Target, tRNA(Phe) 7-((3-amino-3-carboxypropyl)-4-demethylwyosine(37)-N(4))-methyltransferase from Thermofilum adornatum, possibly a single domain of it: MSAGQYPGAKGEILVIAKWHRTISTEELNFVLANCDYPSLWLSVHPPIFHIVAKNLKVAWKLVVTARNTGFKHSGIQGLGKRIVVEIMSMEKLEVPLRYQGENIIDLEKLPTLVDIANFMLTRGKERLHRLEKELMDVCK

Starting binder, a 68-residue minibinder: SRLKRYLESRPDLVKGVFYMAQPISVFVPSKNKKKKVLPGDYEEDDYYSESEYYENFEKWLKKIDEEQ

In silico complex, binder last:
Amino acid sequence: MSAGQYPGAKGEILVIAKWHRTISTEELNFVLANCDYPSLWLSVHPPIFHIVAKNLKVAWKLVVTARNTGFKHSGIQGLGKRIVVEIMSMEKLEVPLRYQGENIIDLEKLPTLVDIANFMLTRGKERLHRLEKELMDVCK
Amino acid sequence: SRLKRYLESRPDLVKGVFYMAQPISVFVPSKNKKKKVLPGDYEEDDYYSESEYYENFEKWLKKIDEEQ
């Protein structure tokens, strides 16, 4: 079996731990200590929305509001006869924790990595909250 | 998500909403384990969760079109 592949292999990853909340260093360390996989990666991706808008005017309003609240990679996509708005930012974290059986991150640095992951998760949630409020204001 | 629920409550604005939360996760970037080993190069073209997201999004869009 080819282990130690890089992220991006389509449809062929195994998620072994997942949290929809901030985590502690102890939680991440538990995974490292209790998994024998030779490659492990930590991931935090921004939230993604795809919205089928009623018309172009609504689509424009969605995009402008999203970009103004930090979703800078938002745009309108034409998928045939419908108007799709993609709302996303590009700030993501994908870092190796273990490669070819060796831990990449020193244990002393693990708390820093956890802080970064937690910050990115929290920022994503805060951006969603702001987007919701702004859209409710603009769309009466 | 609250934003998803809001938009779905506004059919005057949108026809549908597809959403993916982005958790903190730990993953193994591993191909399906078969009896033989490929020469170390998986497809590195894709985000593991985004690929699945878009596949499901396309299926979802098809359902939206069929309901019209």
């Amino acid at each position: 079996m080819s282990a130690g592949q890089y992220p991006g292999a389509k449809g062929e990853i195994l998620v072994i731990a997942k949290w929809h909340r901030t985590i502690s260093t102890e939680e991440l360390n538990f995974v490292l200590a209790n998994c024998d996989y030779p490659s492990l990666w930590l991931s935090v991706h921004p939230p993604i929305f795809h919205i089928v808008a009623k018309n172009l005017k609504v689509a424009w309003k969605l995009v402008v509001t999203a970009r103004n609240t930090g979703f800078k990679h938002s745009g309108i996509q034409g998928l045939g006869k419908r108007i799709v708005v993609e709302i996303m930012s590009m700030e993501k974290l994908e870092v190796p924790l273990r490669y070819q059986g060796e831990n990449i991150i020193d244990l002393e640095k693990l708390p820093t990595l956890v802080d970064i992951a937690n910050f990115m998760l929290t920022r994503g949630k805060e951006r969603l909250h702001r987007l919701e409020k702004e859209l409710m204001d603009v769309c009466k | 998500s609250r934003l998803k629920r809001y938009l779905e409550s506004r059919p005057d604005l949108v026809k549908g909403v597809f959403y993916m939360a982005q958790p903190i996760s730990v993953f193994v970037p591993s191909k399906n384990k078969k009896k033989k080993v490929l020469p170390g190069d998986y497809e590195e073209d894709d985000y593991y969760s985004e690929s699945e997201y878009y596949e499901n999004f396309e299926k979802w869009l098809k359902k939206i079109d069929e309901e019209q």

The site spanned several target strands and the helices beside them. The binder's first strand paired with the target from Ile48 to Val52, while its second ran between target segments Leu14 to Trp19 and Trp41 to Ser43. Its first helix lay against target Phe49, Ile51 and the C-terminal helix, and its second covered target His50 and reached Arg82. All structures and effects described here came from a prediction model rather than experiment, and real binding may differ.

Each design carried several binder substitutions and was compared with the parent sequence, the best found up to that point.

The first design changed Lys15 to Asn, Glu43 to Asp and Glu52 to Thr, and was predicted to leave the stability of the complex about the same. Asn15 kept the backbone pairing with target Val52 and hydrogen bonded to target Lys54, which the lysine had only rested against. Asp43 grazed target His20, and position 52 stayed off the interface. The starting binder remained the parent sequence.

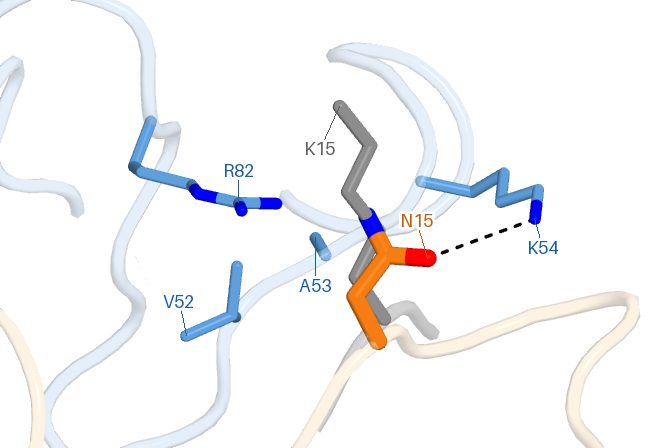
Lys15 to Asn beside target Val52, Lys54 and Arg82, with the old side chain in gray, the new one in orange and target residues in blue. Throughout, dashed lines are the polar contacts of just the one model drawn; the discussion ignores those that don't recur across predictions.

Ala21 to Pro, Gly40 to Glu and Phe57 to Tyr together had no clear effect on predicted stability. Pro21 sat more closely against target His20 than alanine had, while Glu40 found no lasting partner. Tyr57 covered target His50 as phenylalanine had, with no new bond from its hydroxyl. None was kept.

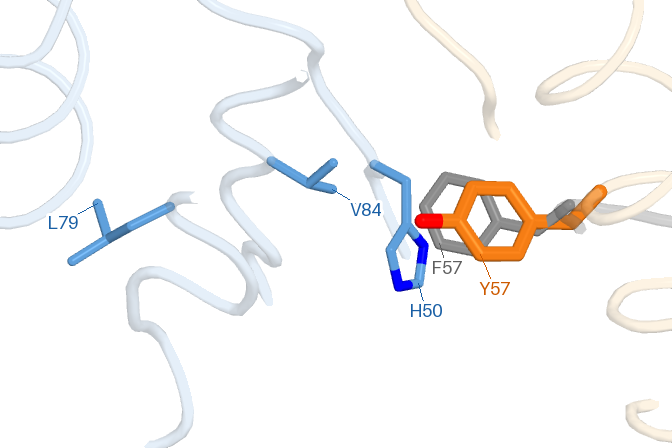
Phe57 to Tyr near target His50, Leu79 and Val84.

With Glu44 to Tyr, Glu50 to Lys and Trp60 to Met, the complex was expected to be about as stable as before. Position 44 remained unengaged, and Lys50, like the glutamate, only skimmed the target. Met60 gave up most of the tryptophan's contact with target Val52, suggesting that this position did not need a large ring. The parent sequence stood.

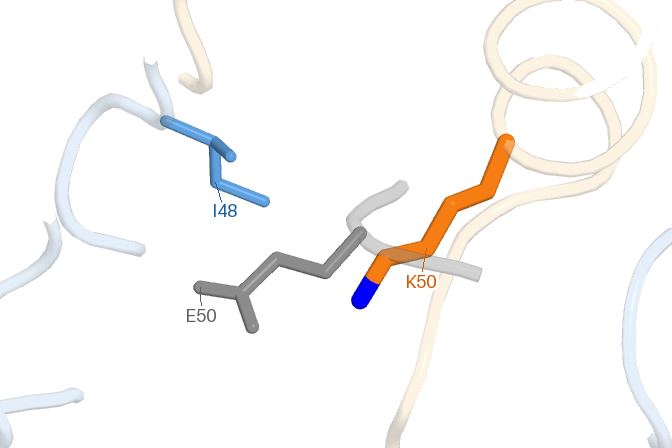
Glu50 to Lys near target Ile48, with the old binder superimposed on the new pose.

Changing Tyr6 to Phe, Ser25 to Asn and Lys31 to Ile was predicted neither to stabilize nor to destabilize the complex. Phe6 stayed on target Met136 but exchanged Leu135 for Cys139. Asn25 preserved the backbone bond to target Ser43. Ile31 gained a backbone bond to target Glu12 and nonpolar contact with Leu14 and Tyr37, while binder Arg2 lost its salt bridge to target Glu132. Gains and losses may have offset each other, and the substitutions were dropped.

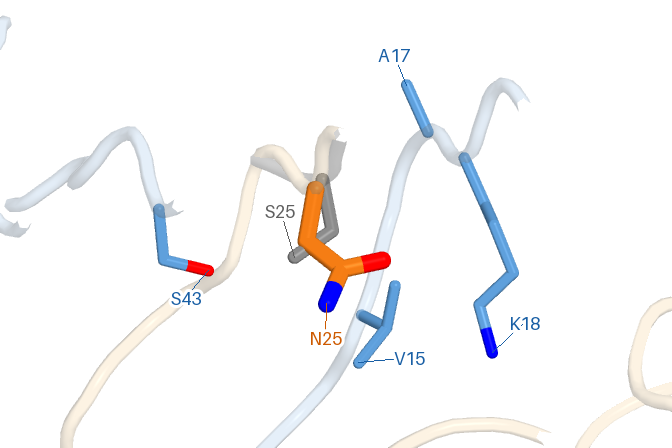
Ser25 to Asn among target Val15, Ala17, Lys18 and Ser43.

The next design, Arg10 to Gln, Leu13 to Met and Glu43 to Phe, also came out neutral in the prediction. Gln10 lost the arginine's hydrogen bond to the backbone of target Cys139. Met13, similar to leucine in bulk and nonpolar character, kept the backbone bond to target Lys54 and the contact with Val58 and Cys139. Phe43 found nothing steady to rest on. The parent sequence was retained.

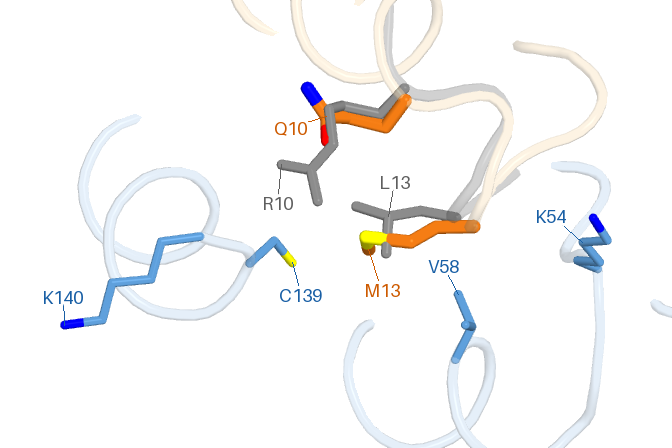
Leu13 to Met and Arg10 to Gln near target Lys54, Val58 and Cys139.

Leu13 to Thr, Lys31 to Met and Tyr53 to Lys were predicted to destabilize the complex by a large margin. Tyr53 had lain against target Ile48 and His50 and hydrogen bonded to the histidine. Lys53 formed a salt bridge with target Glu86 but left His50, as did binder Tyr54. The shorter, more polar Thr13 no longer reached target Cys139. Met31 made the same contacts as the tolerated Ile31, so the losses at 53 and 13 were the likelier causes, although this design could not separate them. It was discarded.

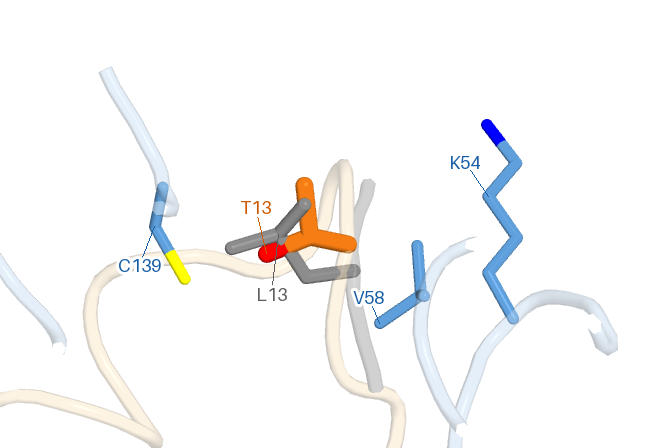
Leu13 to Thr near target Lys54, Val58 and Cys139.

Predicted stability was essentially unchanged by Ser25 to Thr, Lys34 to Leu and Asp65 to Asn. Thr25, with an extra methyl group, added contact with target Val15, and Leu34 met target Tyr37. Asn65 reduced the salt bridge with target Arg82 to a hydrogen bond. The added nonpolar contact may have balanced that loss, and the parent sequence stayed in place.

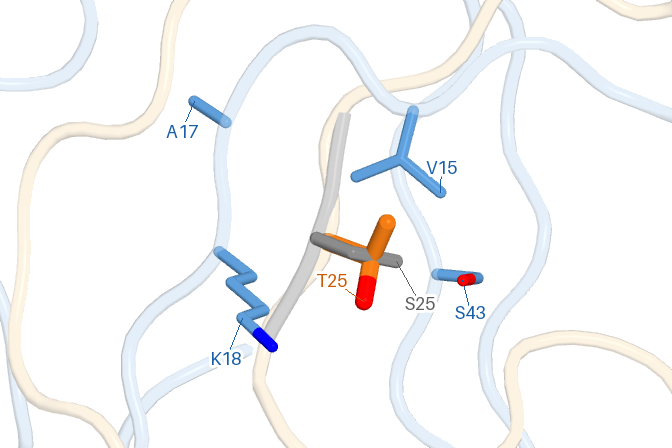
Ser25 to Thr among target Val15, Ala17, Lys18 and Ser43.

Phe18 to Gln, Ala21 to Pro and Pro29 to Phe gave a complex modelled as no more or less stable. Gln18 held the backbone bond to target His50, which needs no particular side chain, and Pro21 again met target His20. Pro29 had touched target Gln5, Tyr6, Ser39 and Trp41, whereas Phe29 lay against target Tyr6 and Pro7, away from the tryptophan. The design was not adopted.

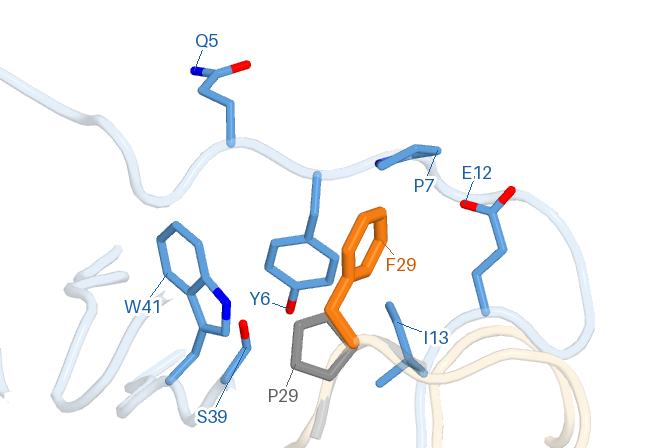
Pro29 to Phe near target Tyr6, Pro7, Ile13 and Trp41.

A design with Tyr19 to His, Tyr48 to Phe and Glu50 to Ile was predicted to match the parent sequence, which it did not replace. The smaller ring of His19 still rested on target Phe49. Phe48 kept target Val15 but lost Ile13, and Ile50 only brushed target Ile48. Neither tyrosine appeared essential.

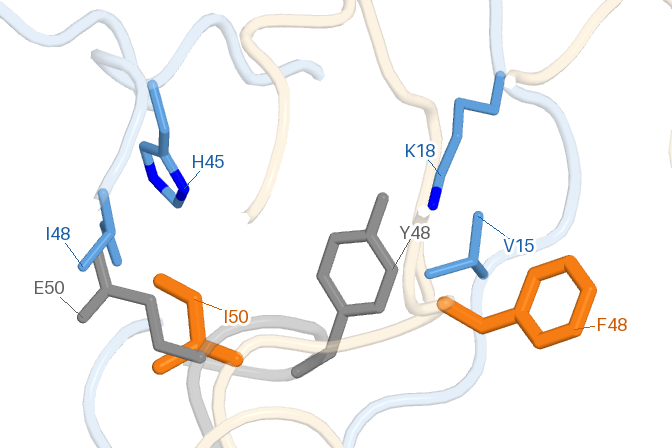
Tyr48 to Phe and Glu50 to Ile near target Val15, Lys18, His45 and Ile48, with the old binder superimposed on the new pose.

No appreciable change in stability was predicted for Pro11 to Ser, Val17 to Tyr and Tyr54 to Met. Position 11 stayed at the fringe, near target Lys54. The larger Tyr17 extended from target Phe49 onto Ile51, but Met54 lost the tyrosine's hydrogen bond to target Glu86 and most of its contact with His50. Binder Arg2 also left target Glu132. These substitutions were set aside.

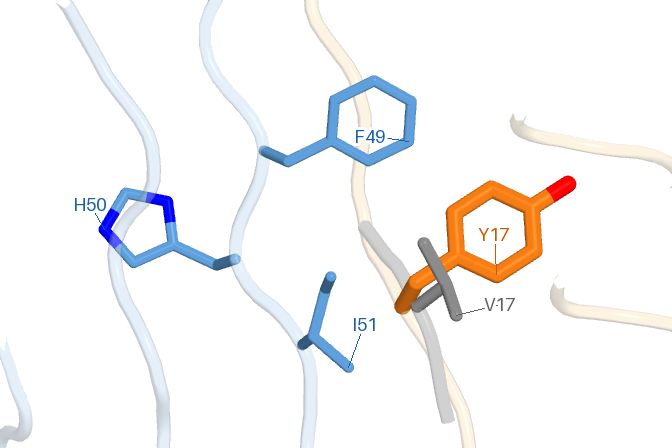
Val17 to Tyr beside target Phe49, His50 and Ile51.

Ser25 to Asp, Tyr42 to Phe and Asp45 to Ser likewise left computed stability where it was. Asp25 kept the backbone bond to target Ser43 and added a salt bridge with target Lys18. The previously unengaged position 42 now touched target Val15 and Lys18, while position 45 stayed free. The contacts did not explain why these additions brought no benefit, and the parent sequence was kept.

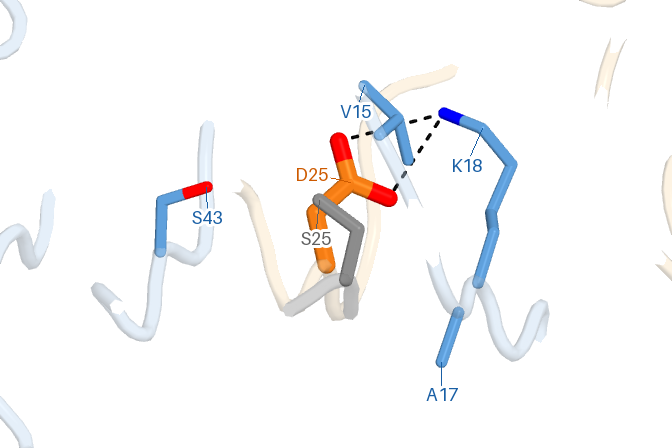
Ser25 to Asp among target Val15, Ala17, Lys18 and Ser43.

The combination of Leu13 to Ile, Met20 to Tyr and Gly40 to Ser was predicted to be neutral. Ile13 reproduced the leucine's contacts, including target Cys139, which threonine had missed. Tyr20 retained the backbone pairing with target Ile48 and laid its ring against that residue and His45. Ser40 hydrogen bonded to the backbone of target Lys18. Again the extra contacts made no evident difference, and nothing was carried forward.

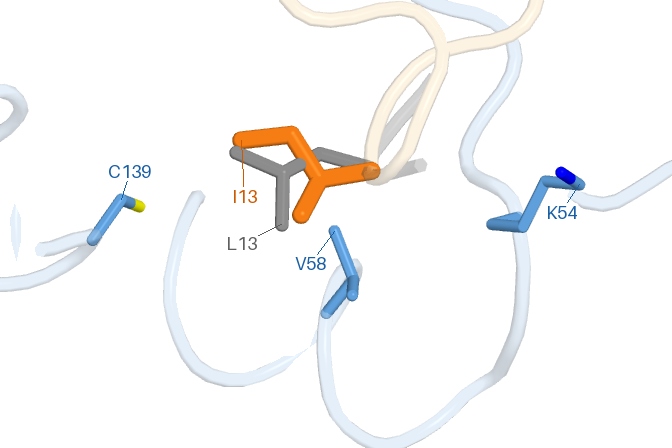
Leu13 to Ile near target Lys54, Val58 and Cys139.

After Arg2 to Phe, Val26 to Ile and Phe57 to Met, the modelled complex was about equally stable. Phe2 traded the salt bridge with target Glu132 for contact with that residue and Met136. Ile26 occupied the valine's nonpolar pocket, lined by target Trp19, Val31, Leu40 and Leu97, and also reached Leu42, suggesting room for an extra carbon. Met57 still covered target His50. The parent sequence was unchanged.

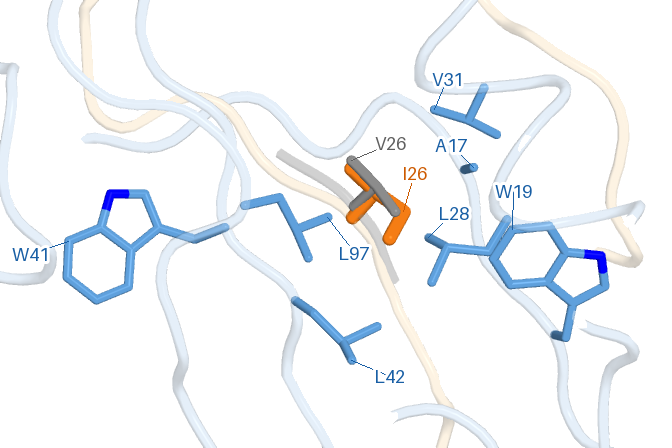
Val26 to Ile among target Trp19, Val31, Leu42 and Leu97.

Tyr19 to Met, Glu43 to Leu and Tyr53 to Phe were not predicted to shift stability either way. Met19 stayed on target Phe49, and Leu43 picked up target His20. Phe53 lost the tyrosine's hydrogen bonds but still lay against target Ile48 and His50. Set beside the lysine variant, this suggested that the ring mattered more than the hydroxyl. The design was not kept.

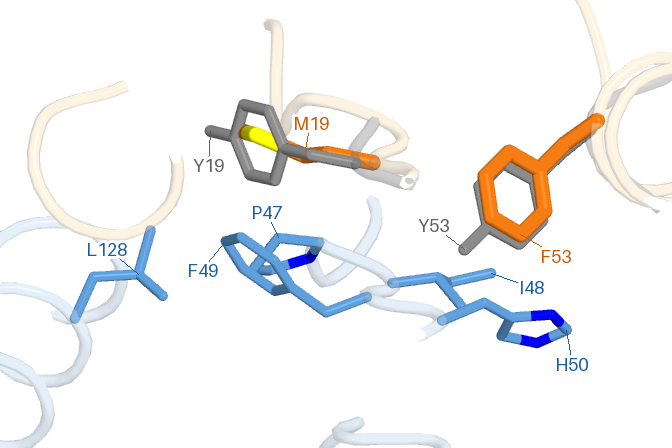
Tyr53 to Phe and Tyr19 to Met near target Ile48, Phe49 and His50.

Pro39 to Val, Gly40 to Met and Tyr42 to Glu were predicted to stabilize the complex. None of the old residues had held a lasting contact. Val39 now formed backbone hydrogen bonds with target Ile16 and Lys18 and rested against Trp19 and Phe30. Met40 lay along target Lys18, Glu42 grazed target His20, and binder Leu38 reached target Asn34. Proline has no backbone NH to donate, so replacing it plausibly let this loop pair with the target strand, though no variant isolated that effect. This design became the parent sequence.

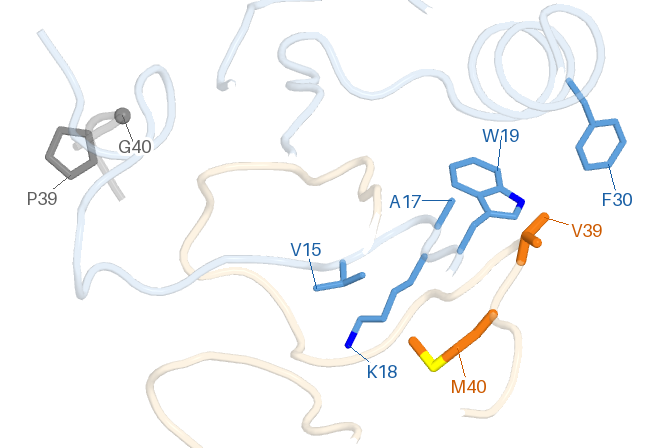
Pro39 to Val and Gly40 to Met near target Lys18, Trp19 and Phe30, with the old binder superimposed on the new pose.

Against the new parent sequence, Leu7 to Phe, Ile24 to Phe and Val28 to Trp made little predicted difference. Phe7 spread from target Ile51 to Leu62, Leu135 and Cys139. Phe24 kept the isoleucine's nonpolar partners and added target Leu42. Trp28 exchanged target Ile16 for Leu14, Pro38 and Ser39 while staying on Tyr37. Elsewhere binder Arg2 left target Glu132, and binder Val17 moved from target Phe49 to Ile51. The added bulk seemed to fit without helping, and it was not retained.

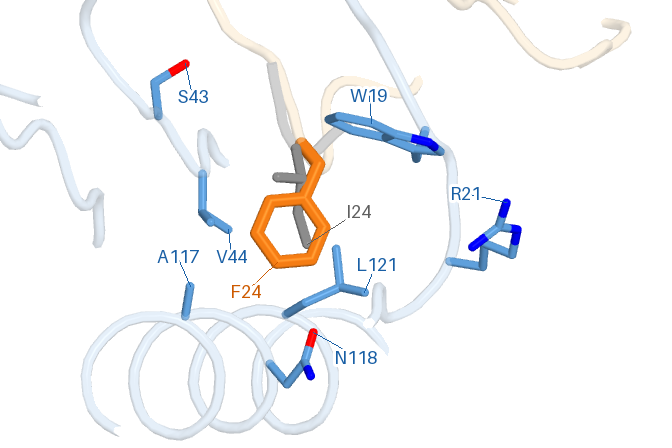
Ile24 to Phe among target Trp19, Val44, Ala117 and Leu121.

Leu7 to Ile, Ile24 to Met and Lys36 to Leu were also expected to leave stability much as it was. Ile7 stayed on target Ile51, and Leu36 remained peripheral. Met24, like Phe24, kept the backbone bond to target Trp19 and reached Leu42, so this pocket appeared to accept nonpolar side chains of quite different shapes. The parent sequence held.

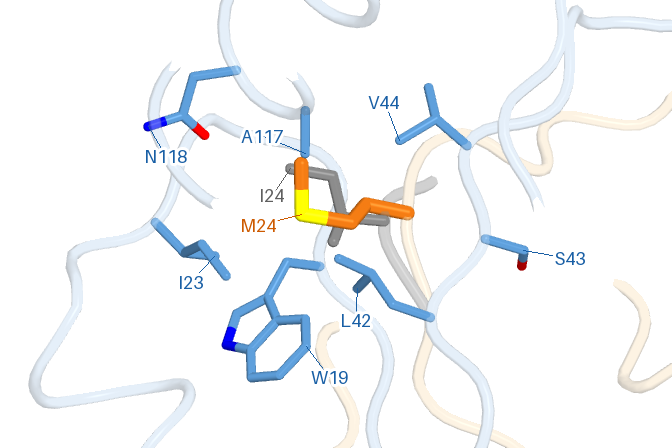
Ile24 to Met among target Trp19, Ile23, Leu42 and Val44.

Substituting Phe18 to Ala, Pro29 to Phe and Tyr47 to Phe was predicted to stabilize the complex. Ala18 and Phe47 kept their backbone bonds to target His50 and Lys18, respectively. Phe29 gave up the proline's contacts with target Ser39 and the N-terminal segment, and lay against target Ile13 and Trp41. Binder Trp60 gained target His50 and binder Ile64 gained target Val52, perhaps because the small alanine let the helix settle closer. Phe29 had sat differently in an earlier, neutral design, so any benefit from it probably depended on its context. All three substitutions were kept.

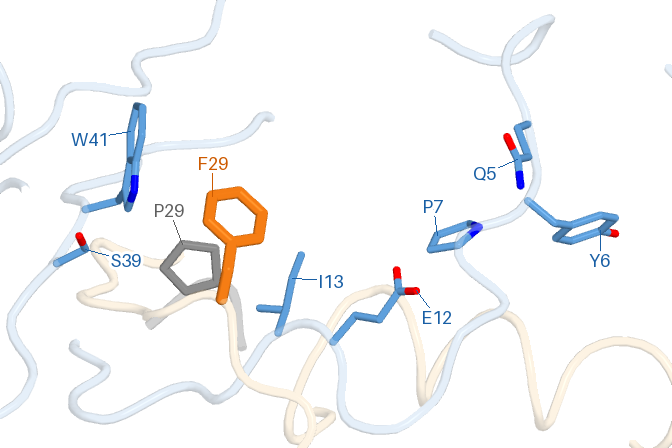
Pro29 to Phe near target Tyr6, Ile13, Ser39 and Trp41.

That design was the best overall, with a confidently modelled interface and a complex predicted to be more stable than the starting one. It differed from the start by Ala18, Phe29, Val39, Met40, Glu42 and Phe47.

Final sequence: SRLKRYLESRPDLVKGVAYMAQPISVFVFSKNKKKKVLVMDEEEDDFYSESEYYENFEKWLKKIDEEQ

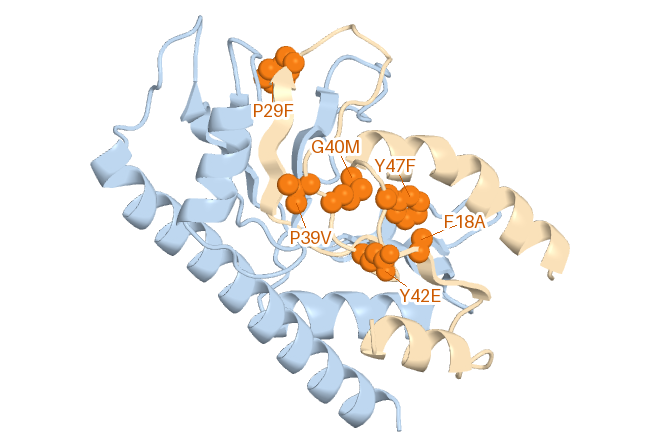
The whole final complex, with the target in pale blue, the binder in pale orange and side chains that differ from the start as orange spheres.

Taken together, the predictions favored a binder built on backbone pairing: binder residues 13 to 20 along target Ile48 to Lys54, residues 24 to 30 along target Glu12 to Trp19 and Trp41 to Ser43, and the loop from 38 to 41 against target Ile16 and Lys18. The preferred combinations had valine rather than proline at binder position 39, methionine at 40, alanine at 18 and phenylalanine at 29, although none was tested alone.

Among the other binder side chains, the predictions were consistent with nonpolar residues at 24 and 26 in the pockets beside target Trp19, Leu, Ile or Met at 13 to reach target Val58 and Cys139, and an aromatic ring at 53 against target Ile48 and His50. Positions 19, 25 and 57 tolerated several side chains, and the salt bridges from 2 and 65 appeared dispensable. Enlarging residues that were already well seated, or adding a salt bridge at 25, brought no predicted gain. The combination to avoid was the one with threonine at 13 and lysine at 53, which withdrew contact from target Cys139 and His50 together.